Student: The binder covers a surface of helices, loops and a little strand on RlmB, a bacterial 23S rRNA methyltransferase.

The target is: MHSEKEFIFGMHPVMEAIRGGRQIDRLLVRRGLRGGLYHELMQVVNEYAIPWQVVPQEKLDYITRKNHQGVIAWLSAIEFQNIENIVPRIFEEGGDPLLLMLDGVSDVRNFGAIVRSALCFGAHAVIIPEKNSARISPDAVKASAGALSTFPVCRVRSLTKCLTWLRESGLKTVAATEKAEKQVSDAGMTGPLVVILGSEERGISRELLELSDAQVSIPITGTIGSLNVSVSAGILLYEIVRQRKTRQ

The starting design, a 70-residue minibinder, is: DDDDRRDRAQYRILLIIAKRLIRRSPNSAEAKKLLALVEDLRKDPKGYKKNYKELFKEVRELQREARRRR

Computed backbone of the complex, before any changes:
């Protein structure tokens, strides 16, 4: 049995939850579903950009013995926000956006720590993809020390399209990678800004690196080649705030 | 439809940034050039798509200059 309490099942209940504005963390759909109701479900799922995957019947039956009709969904612990609403609002209020974009950060503890640091240093939002991101569960809220309950998280279908939109909206795009020659202290980190962080194993995708205006590193002197991603986020955010205060 | 909404949001943002940059250095040649562009866009707001790239280019260049001043 799953210890999570907030899953729902069945085609109508899932569609009603999505249309009613409930946030979905993930959705499991049985292999081989078809028919008008299934097509209606998938239209709703695509419209609301719900992450989903196909699974065999046996996996669903293991989760619940009730009549799930081939559909089980877990509710998100948070309400996702739209980056396209947040960024204009910040500019209209006279501010400079500070955003984090997470590429492949799927560990709940790292994600929670990053959101906590983002809140502490006055960043405006964290952007995550639909896939290869941390589960938005009660454990994630706990790992964030509760920051996830209030801090804006934006889930997007394509990090590449989102980064392009941000860049063309006047944000500097900066990729944080240990391979960069330019150190974060030597880069201009003031003004409207999105910083991209990647997983420890894969780093940041080539597509996102190519779209970045700059690549920066945190200088380290030890024999281990990289820092934990949540530690990197804290150091980067601190340096950004330092530069913004110096510029005032 | 959605693309058009996104484009309008970007355009609105870039105009805000442009006005900020103009206020910061109103007499520079770059600011005067940017001001002329903004005035042309005000006269034809429906034409924003054809002038978007030029606005983005000019805003981007001035932002880079401001960030590199140290």
């Amino acid at each position: 049995m799953h210890s999570e309490k907030e899953f729902i099942f069945g085609m109508h209940p899932v569609m009603e939850a999505i249309r009613g504005g409930r946030q979905i963390d993930r959705l499991l759909v049985r292999r081989g579903l078809r028919g008008g109701l299934y097509h209606e479900l998938m239209q709703v799922v695509n419209e609301y950009a719900i992450p989903w995957q196909v699974v065999p019947q046996e996996k669903l039956d293991y989760i619940t013995r009730k009549n799930h009709q081939g559909v089980i969904a877990w509710l998100s612990a948070i309400e996702f926000q739209n980056i396209e609403n947040i960024v204009p609002r910040i500019f209209e209020e006279g501010g400079d956006p500070l955003l984090l974009m997470l590429d492949g950060v799927s560990d709940v503890r790292n994600f929670g720590a990053i959101v906590r640091s983002a809140l502490c240093f006055g960043a405006h939002a964290v952007i995550i993809p639909e896939k290869n991101s941390a589960r938005i569960s009660p454990d994630a809220v706990k790992a964030s020390a509760g920051a996830l309950s209030t801090f804006p998280v934006c889930r997007v279908r394509s990090l590449t399209k989102c980064l392009t939109w941000l860049r063309e909206s006047g944000l500097k795009t900066v990729a944080a990678t240990e391979k960069a020659e330019k150190q974060v202290s030597d880069a201009g980190m003031t003004g409207p800004l999105v910083v991209i962080l990647g997983s420890e194993e894969r780093g940041i995708s080539r597509e996102l690196l190519e779209l970045s205006d700059a690549q920066v590193s945190i200088p380290i002197t030890g024999t281990i080649g990289s820092l934990n991603v949540s530690v990197s986020a804290g150091i980067l955010l601190y340096e950004i705030v330092r530069q913004r205060k110096t510029r005032q | 439809d959605d693309d058009d909404r996104r484009d309008r949001a970007q355009y609105r943002i870039l105009l805000i940034i442009a006005k900020r940059l103009i206020r910061r250095s109103p007499n520079s040649a770059e600011a005067k050039k940017l001001l002329a562009l903004v005035e042309d866009l005000r006269k034809d707001p429906k034409g924003y798509k054809k002038n978007y790239k030029e606005l983005f280019k000019e805003v981007r260049e001035l932002q880079r200059e401001a960030r590199r001043r140290r």

How do they meet?

Tutor: The binder's first helix lies across target P88, F91 and W165, and its third runs beside target R167 through K172. Every structure and effect here is a computer prediction, and no binding has been measured.

Student: Could F56M/R60Q, in helix 3, cost the binder some of its grip?

Tutor: No, the predicted grip tightens, and this becomes the baseline. F56 packs against target R167 and E168, M56 against E168 alone. Q60 gives up arginine's salt bridge to target D213 and hydrogen bonds to the R167 and L171 backbone, but also removes a positive charge beside R167. That relief may help, though the changes aren't tested separately.

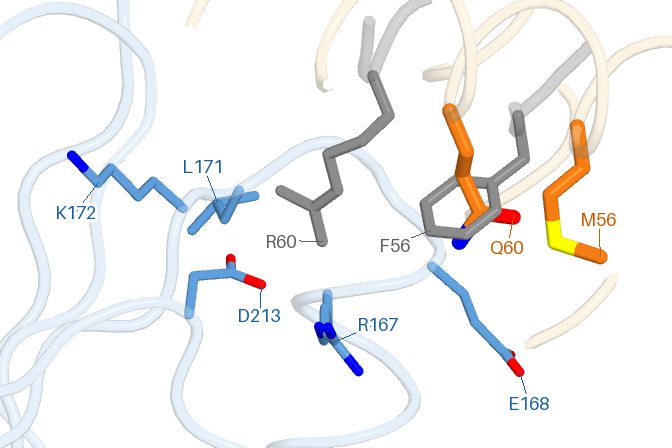
F56M/R60Q near target R167, E168 and D213, with old side chains gray, new ones orange and target residues blue. Only one of the repeated predictions is pictured each time, with dashes for its possible hydrogen bonds; only those that persist from model to model count as bonds in the text.

Student: Is complex formation favoured or disfavoured by Q10K/M56K, in helices 1 and 3?

Tutor: Strongly disfavoured in the model, so the baseline stays. K10 gains a salt bridge to target E168 but loses glutamine's hydrogen bonds to S169 and the W165 backbone. K56 only grazes E168, where methionine packs. Complementary charge apparently cannot replace that fit.

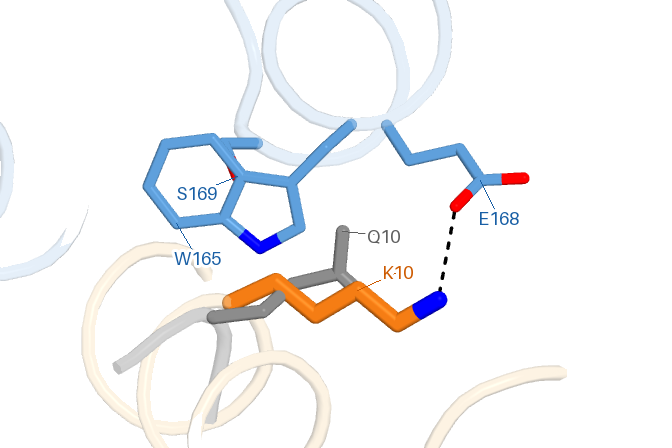
Q10K beside target W165, E168 and S169.

Student: Does the Q60H variant enhance binding?

Tutor: Yes, it enhances predicted binding and is carried forward. Q60 hardly reaches target R167 and E168, whereas H60 hydrogen-bonds to their backbone and packs against E168. Histidine plausibly restores backbone bonding without arginine's full positive charge.

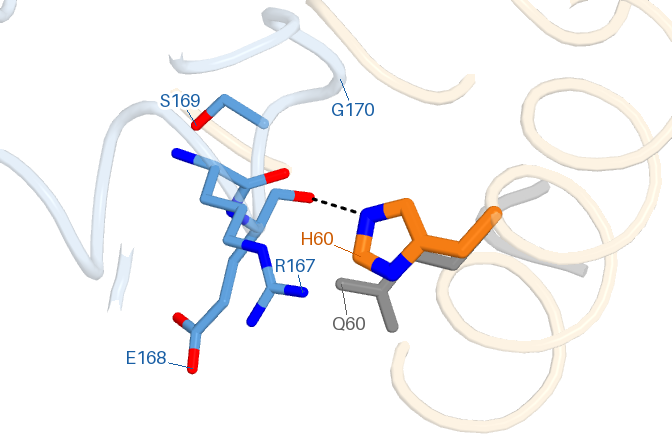
Q60H beside target R167 and E168.

Student: Is R5Q/R67N, near opposite ends of the binder, expected to increase affinity?

Tutor: No, a decrease is expected, and we drop it. R5 has no stable contact, and Q5 just brushes target N85. N67 still packs against target K172 but lacks arginine's hydrogen bond to the G170 backbone, perhaps because it is too short.

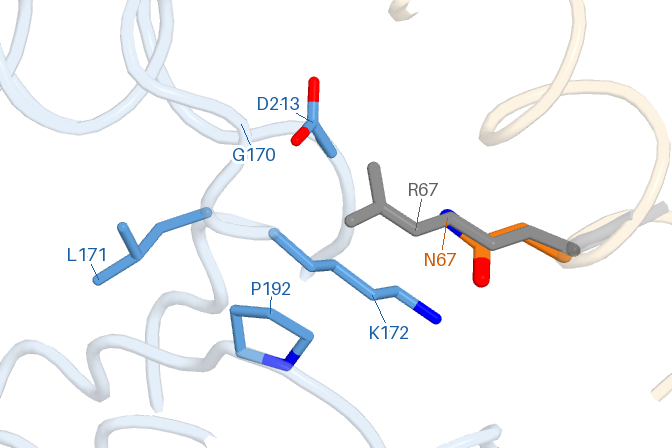
R67N near target G170 and K172.

Student: Could I13L/I17T, in helix 1, cost the binder some grip?

Tutor: Yes, the predicted grip loosens greatly, so both isoleucines stay. I13 nestles among target V87, P88, F91, W165 and S169, and I17 rests against F91 and G170. The variant has no reliable placement, so its contacts can't be read. Different branching at 13 and a smaller, polar residue at 17 could each spoil this largely hydrophobic fit.

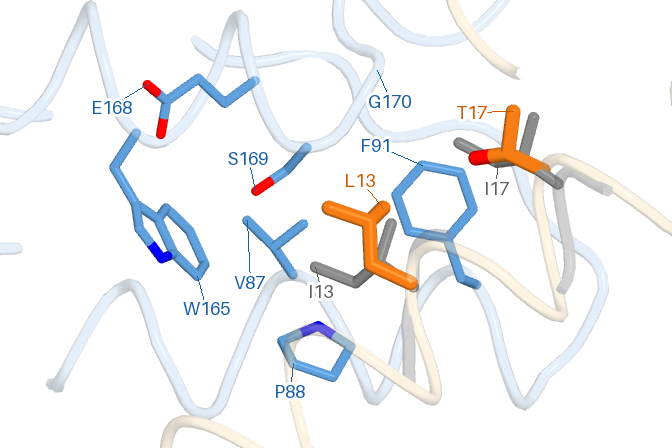
I13L/I17T laid onto the earlier design's pose, near target P88, F91 and W165.

Student: Is complex formation favoured by R20D/R67K, in helices 1 and 3?

Tutor: It is heavily disfavoured in the prediction, and we keep the baseline. R20 hydrogen-bonds to the backbone of target F91 and G95 and forms a salt bridge with D96. Aspartate is shorter, shares D96's charge and makes no lasting contact. K67 also lets go of target G170 and K172, so either change could be responsible.

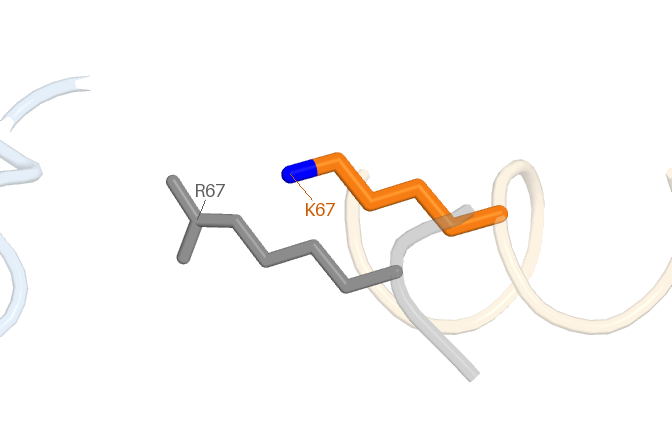
R67K, with the old binder laid onto the new pose and no target residue close enough to draw.

Student: Does Y52K, in helix 3, enhance binding?

Tutor: Yes, modelled binding improves, making this the baseline. Y52 hydrogen-bonds to the target's E168 backbone in the starting design, but by now it has no steady contact, and neither does lysine. The contacts don't explain the gain.

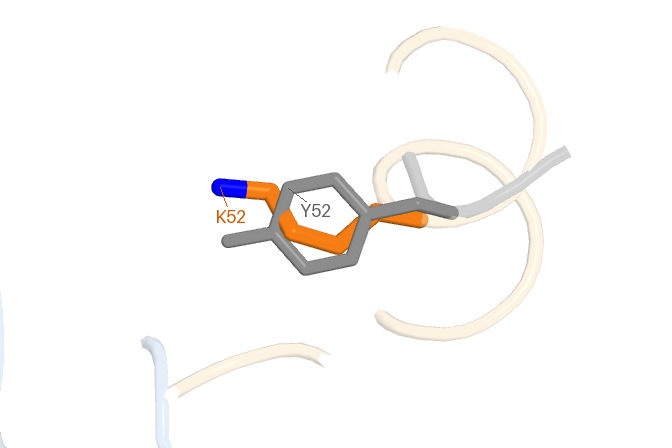
Y52K, with no target residue close enough to draw.

Student: Is M56H/Q63G, also in helix 3, expected to increase affinity?

Tutor: No, a large decrease is expected, and we discard it. The binder adopts a different pose. Position 56 leaves target E168 for F91, G94 and G95, while G63 loses glutamine's packing and hydrogen bond at G170 and merely skims E92. Glycine may also destabilize the helix.

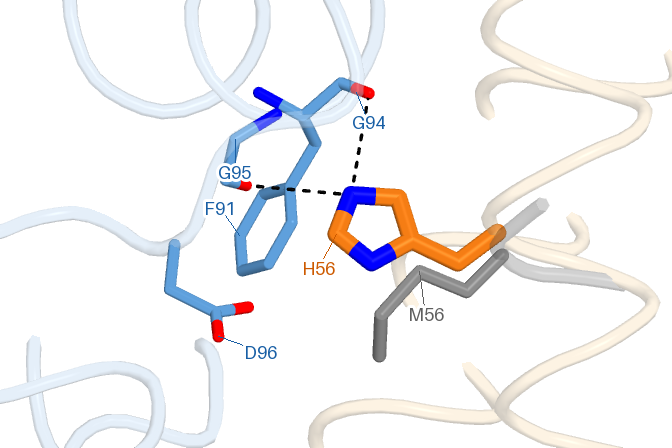
M56H near target F91, G94 and G95, with the old binder laid onto the new pose.

Student: Could I17L, in helix 1, cost some grip?

Tutor: No, the predicted grip stays about the same, and I17 remains. Leucine keeps the packing against target F91 but not G170, which suggests that a similarly sized hydrophobic side chain suffices.

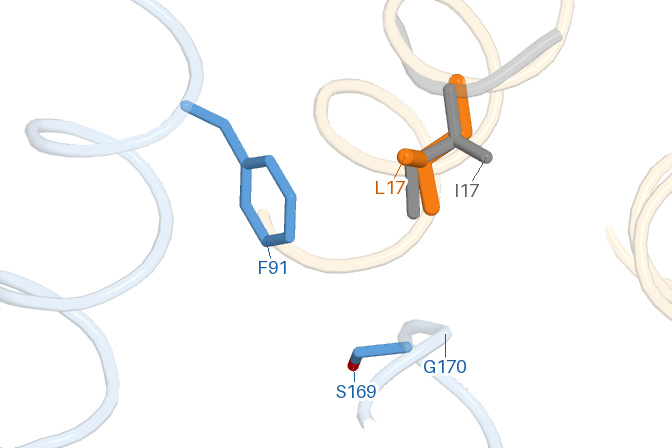
I17L near target F91 and G170.

Student: Is complex formation favoured or disfavoured by D2L, at the start of helix 1?

Tutor: Neither; the prediction hardly moves, and the baseline stands. Leucine packs against target E84, where aspartate has no steady contact, but this peripheral addition seems to count for little.

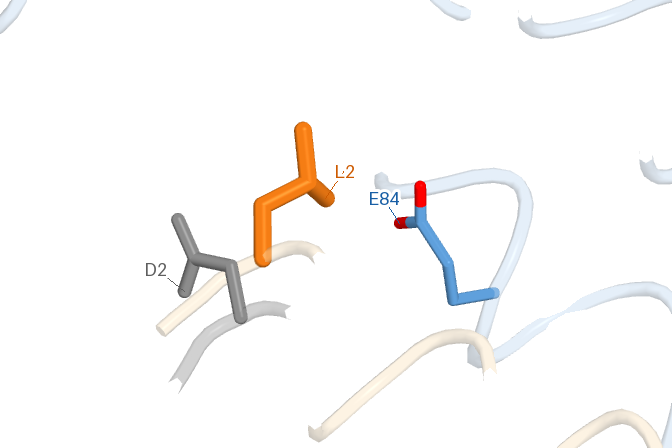
D2L beside target E84.

Student: Does the loop change N27G enhance binding?

Tutor: No, computed binding is essentially unaltered, so we leave it out. Neither residue engages the target, and the loop appears to tolerate glycine's flexibility.

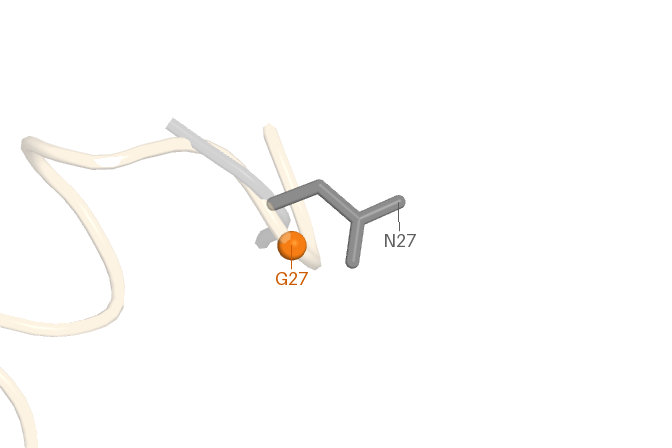
N27G, with no target residue close enough to draw.

Student: Is Q10L/R20I, in helix 1, expected to increase affinity?

Tutor: No, a steep decrease is expected, and it isn't kept. L10 still packs against target E168 and S169, but its side chain cannot make glutamine's hydrogen bonds to them or to W165. I20 loses arginine's backbone bonds and D96 salt bridge, only brushing F91. The pose shifts, probably because polar anchors are gone.

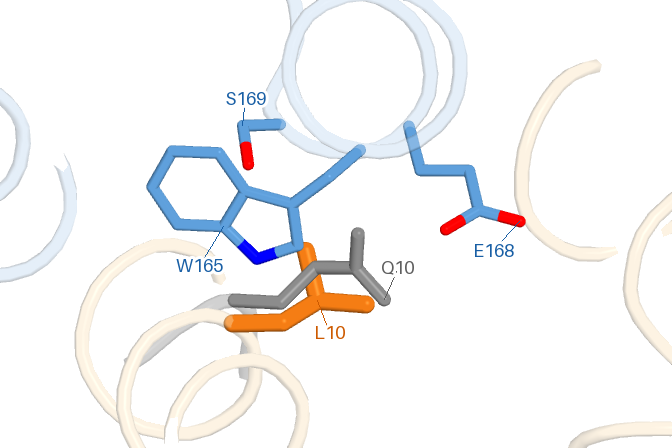
Q10L beside target W165, E168 and S169.

Student: Could K33R/L37E, in helix 2, cost some grip?

Tutor: Yes, the modelled grip loosens sharply, so the baseline holds. Neither position contacts the target steadily before or after, yet binder Q10 loses its hydrogen bond to target E168, and I17 its packing against G170. Replacing leucine with a charged residue may disturb the binder's own fold.

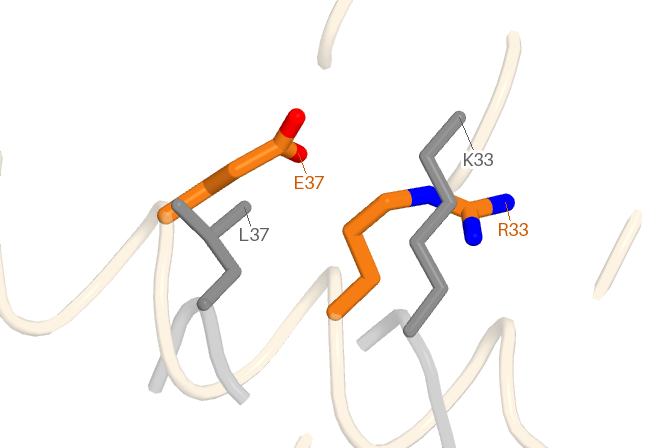
K33R/L37E, with no target residue close enough to draw.

Student: Is complex formation favoured or disfavoured by K53V, in helix 3?

Tutor: Neither; predicted formation is much the same, and K53 stays. Lysine and valine both lack a steady target contact, which may explain the tolerance.

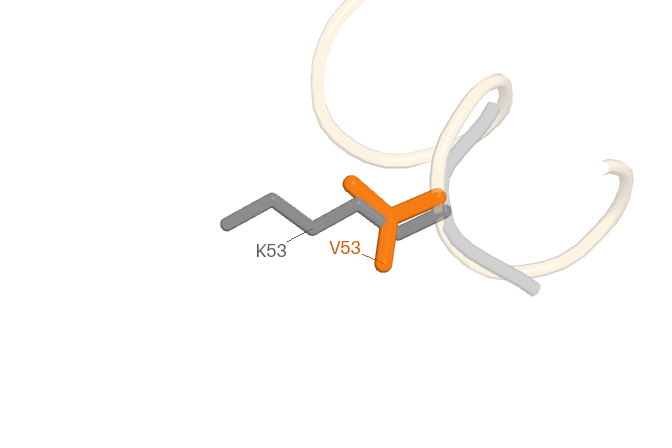
K53V, with no target residue close enough to draw.

Student: Does R6E, in helix 1, enhance binding?

Tutor: No, predicted binding is about unchanged, and we retain R6. The salt bridge to target E84 becomes a meeting of like charges, while packing and a backbone hydrogen bond with W165 persist. That salt bridge therefore looks dispensable.

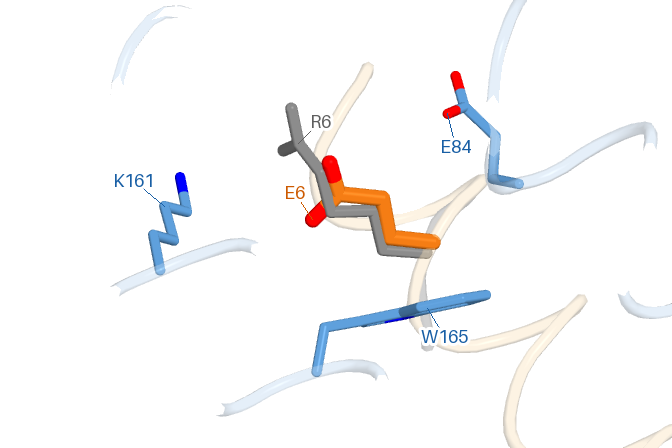
R6E near target E84, K161 and W165.

Student: Is D1S/L37E, at the N-terminus and in helix 2, expected to increase affinity?

Tutor: No, a large decrease is expected, and the baseline remains. Neither position holds the target with either residue, but binder Q10 again loses its bond to target E168, and I17 and Q63 stop packing against G170. L37E appears in both steps with helix 2 changes, making it the likely cause, though it is never tested alone.

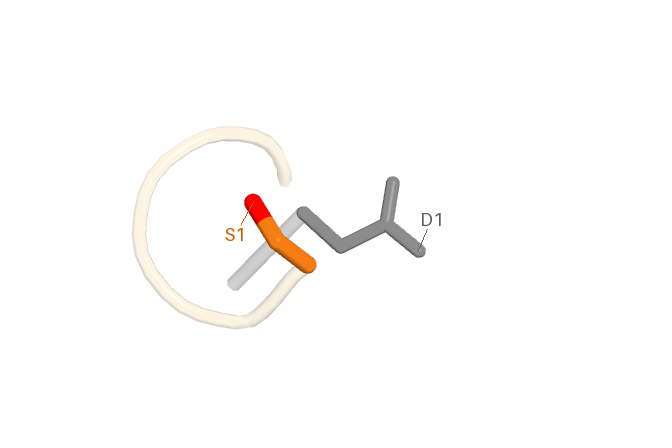
D1S, with no target residue close enough to draw.

Student: Which design is best overall?

Tutor: The one with Y52K/F56M/R60H relative to the start. It is predicted to bind far better, with a confidently modelled interface.

Its sequence is: DDDDRRDRAQYRILLIIAKRLIRRSPNSAEAKKLLALVEDLRKDPKGYKKNKKELMKEVHELQREARRRR

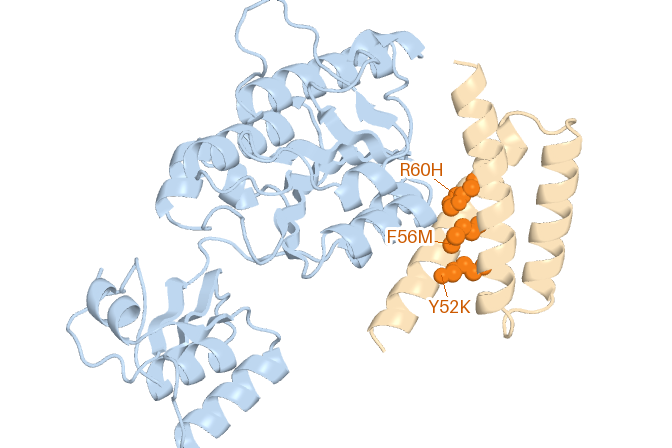
The final complex, with the target pale blue, the binder pale orange and side chains that differ from the start as orange spheres.

Student: So what does this target want from a binder?

Tutor: The predictions favor hydrophobic side chains over the patch around target F91: isoleucine at binder position 13, isoleucine or leucine at 17. Around these they favor hydrogen-bond donors that reach the target's backbone: Q10 at W165, R20 at F91 and G95, H60 at R167 and E168, and Q63 and R67 at G170. R20 also pairs with target D96, and M56 packs against E168. K52 is preferred for reasons the contacts don't reveal.

They argue against stripping away those hydrogen bonds, against a charge at binder position 37 and, more tentatively, against arginine at 60, beside target R167. Much of this rests on paired changes, so individual roles are inferred. The changes tried at binder positions 2, 6, 27 and 53 make little predicted difference.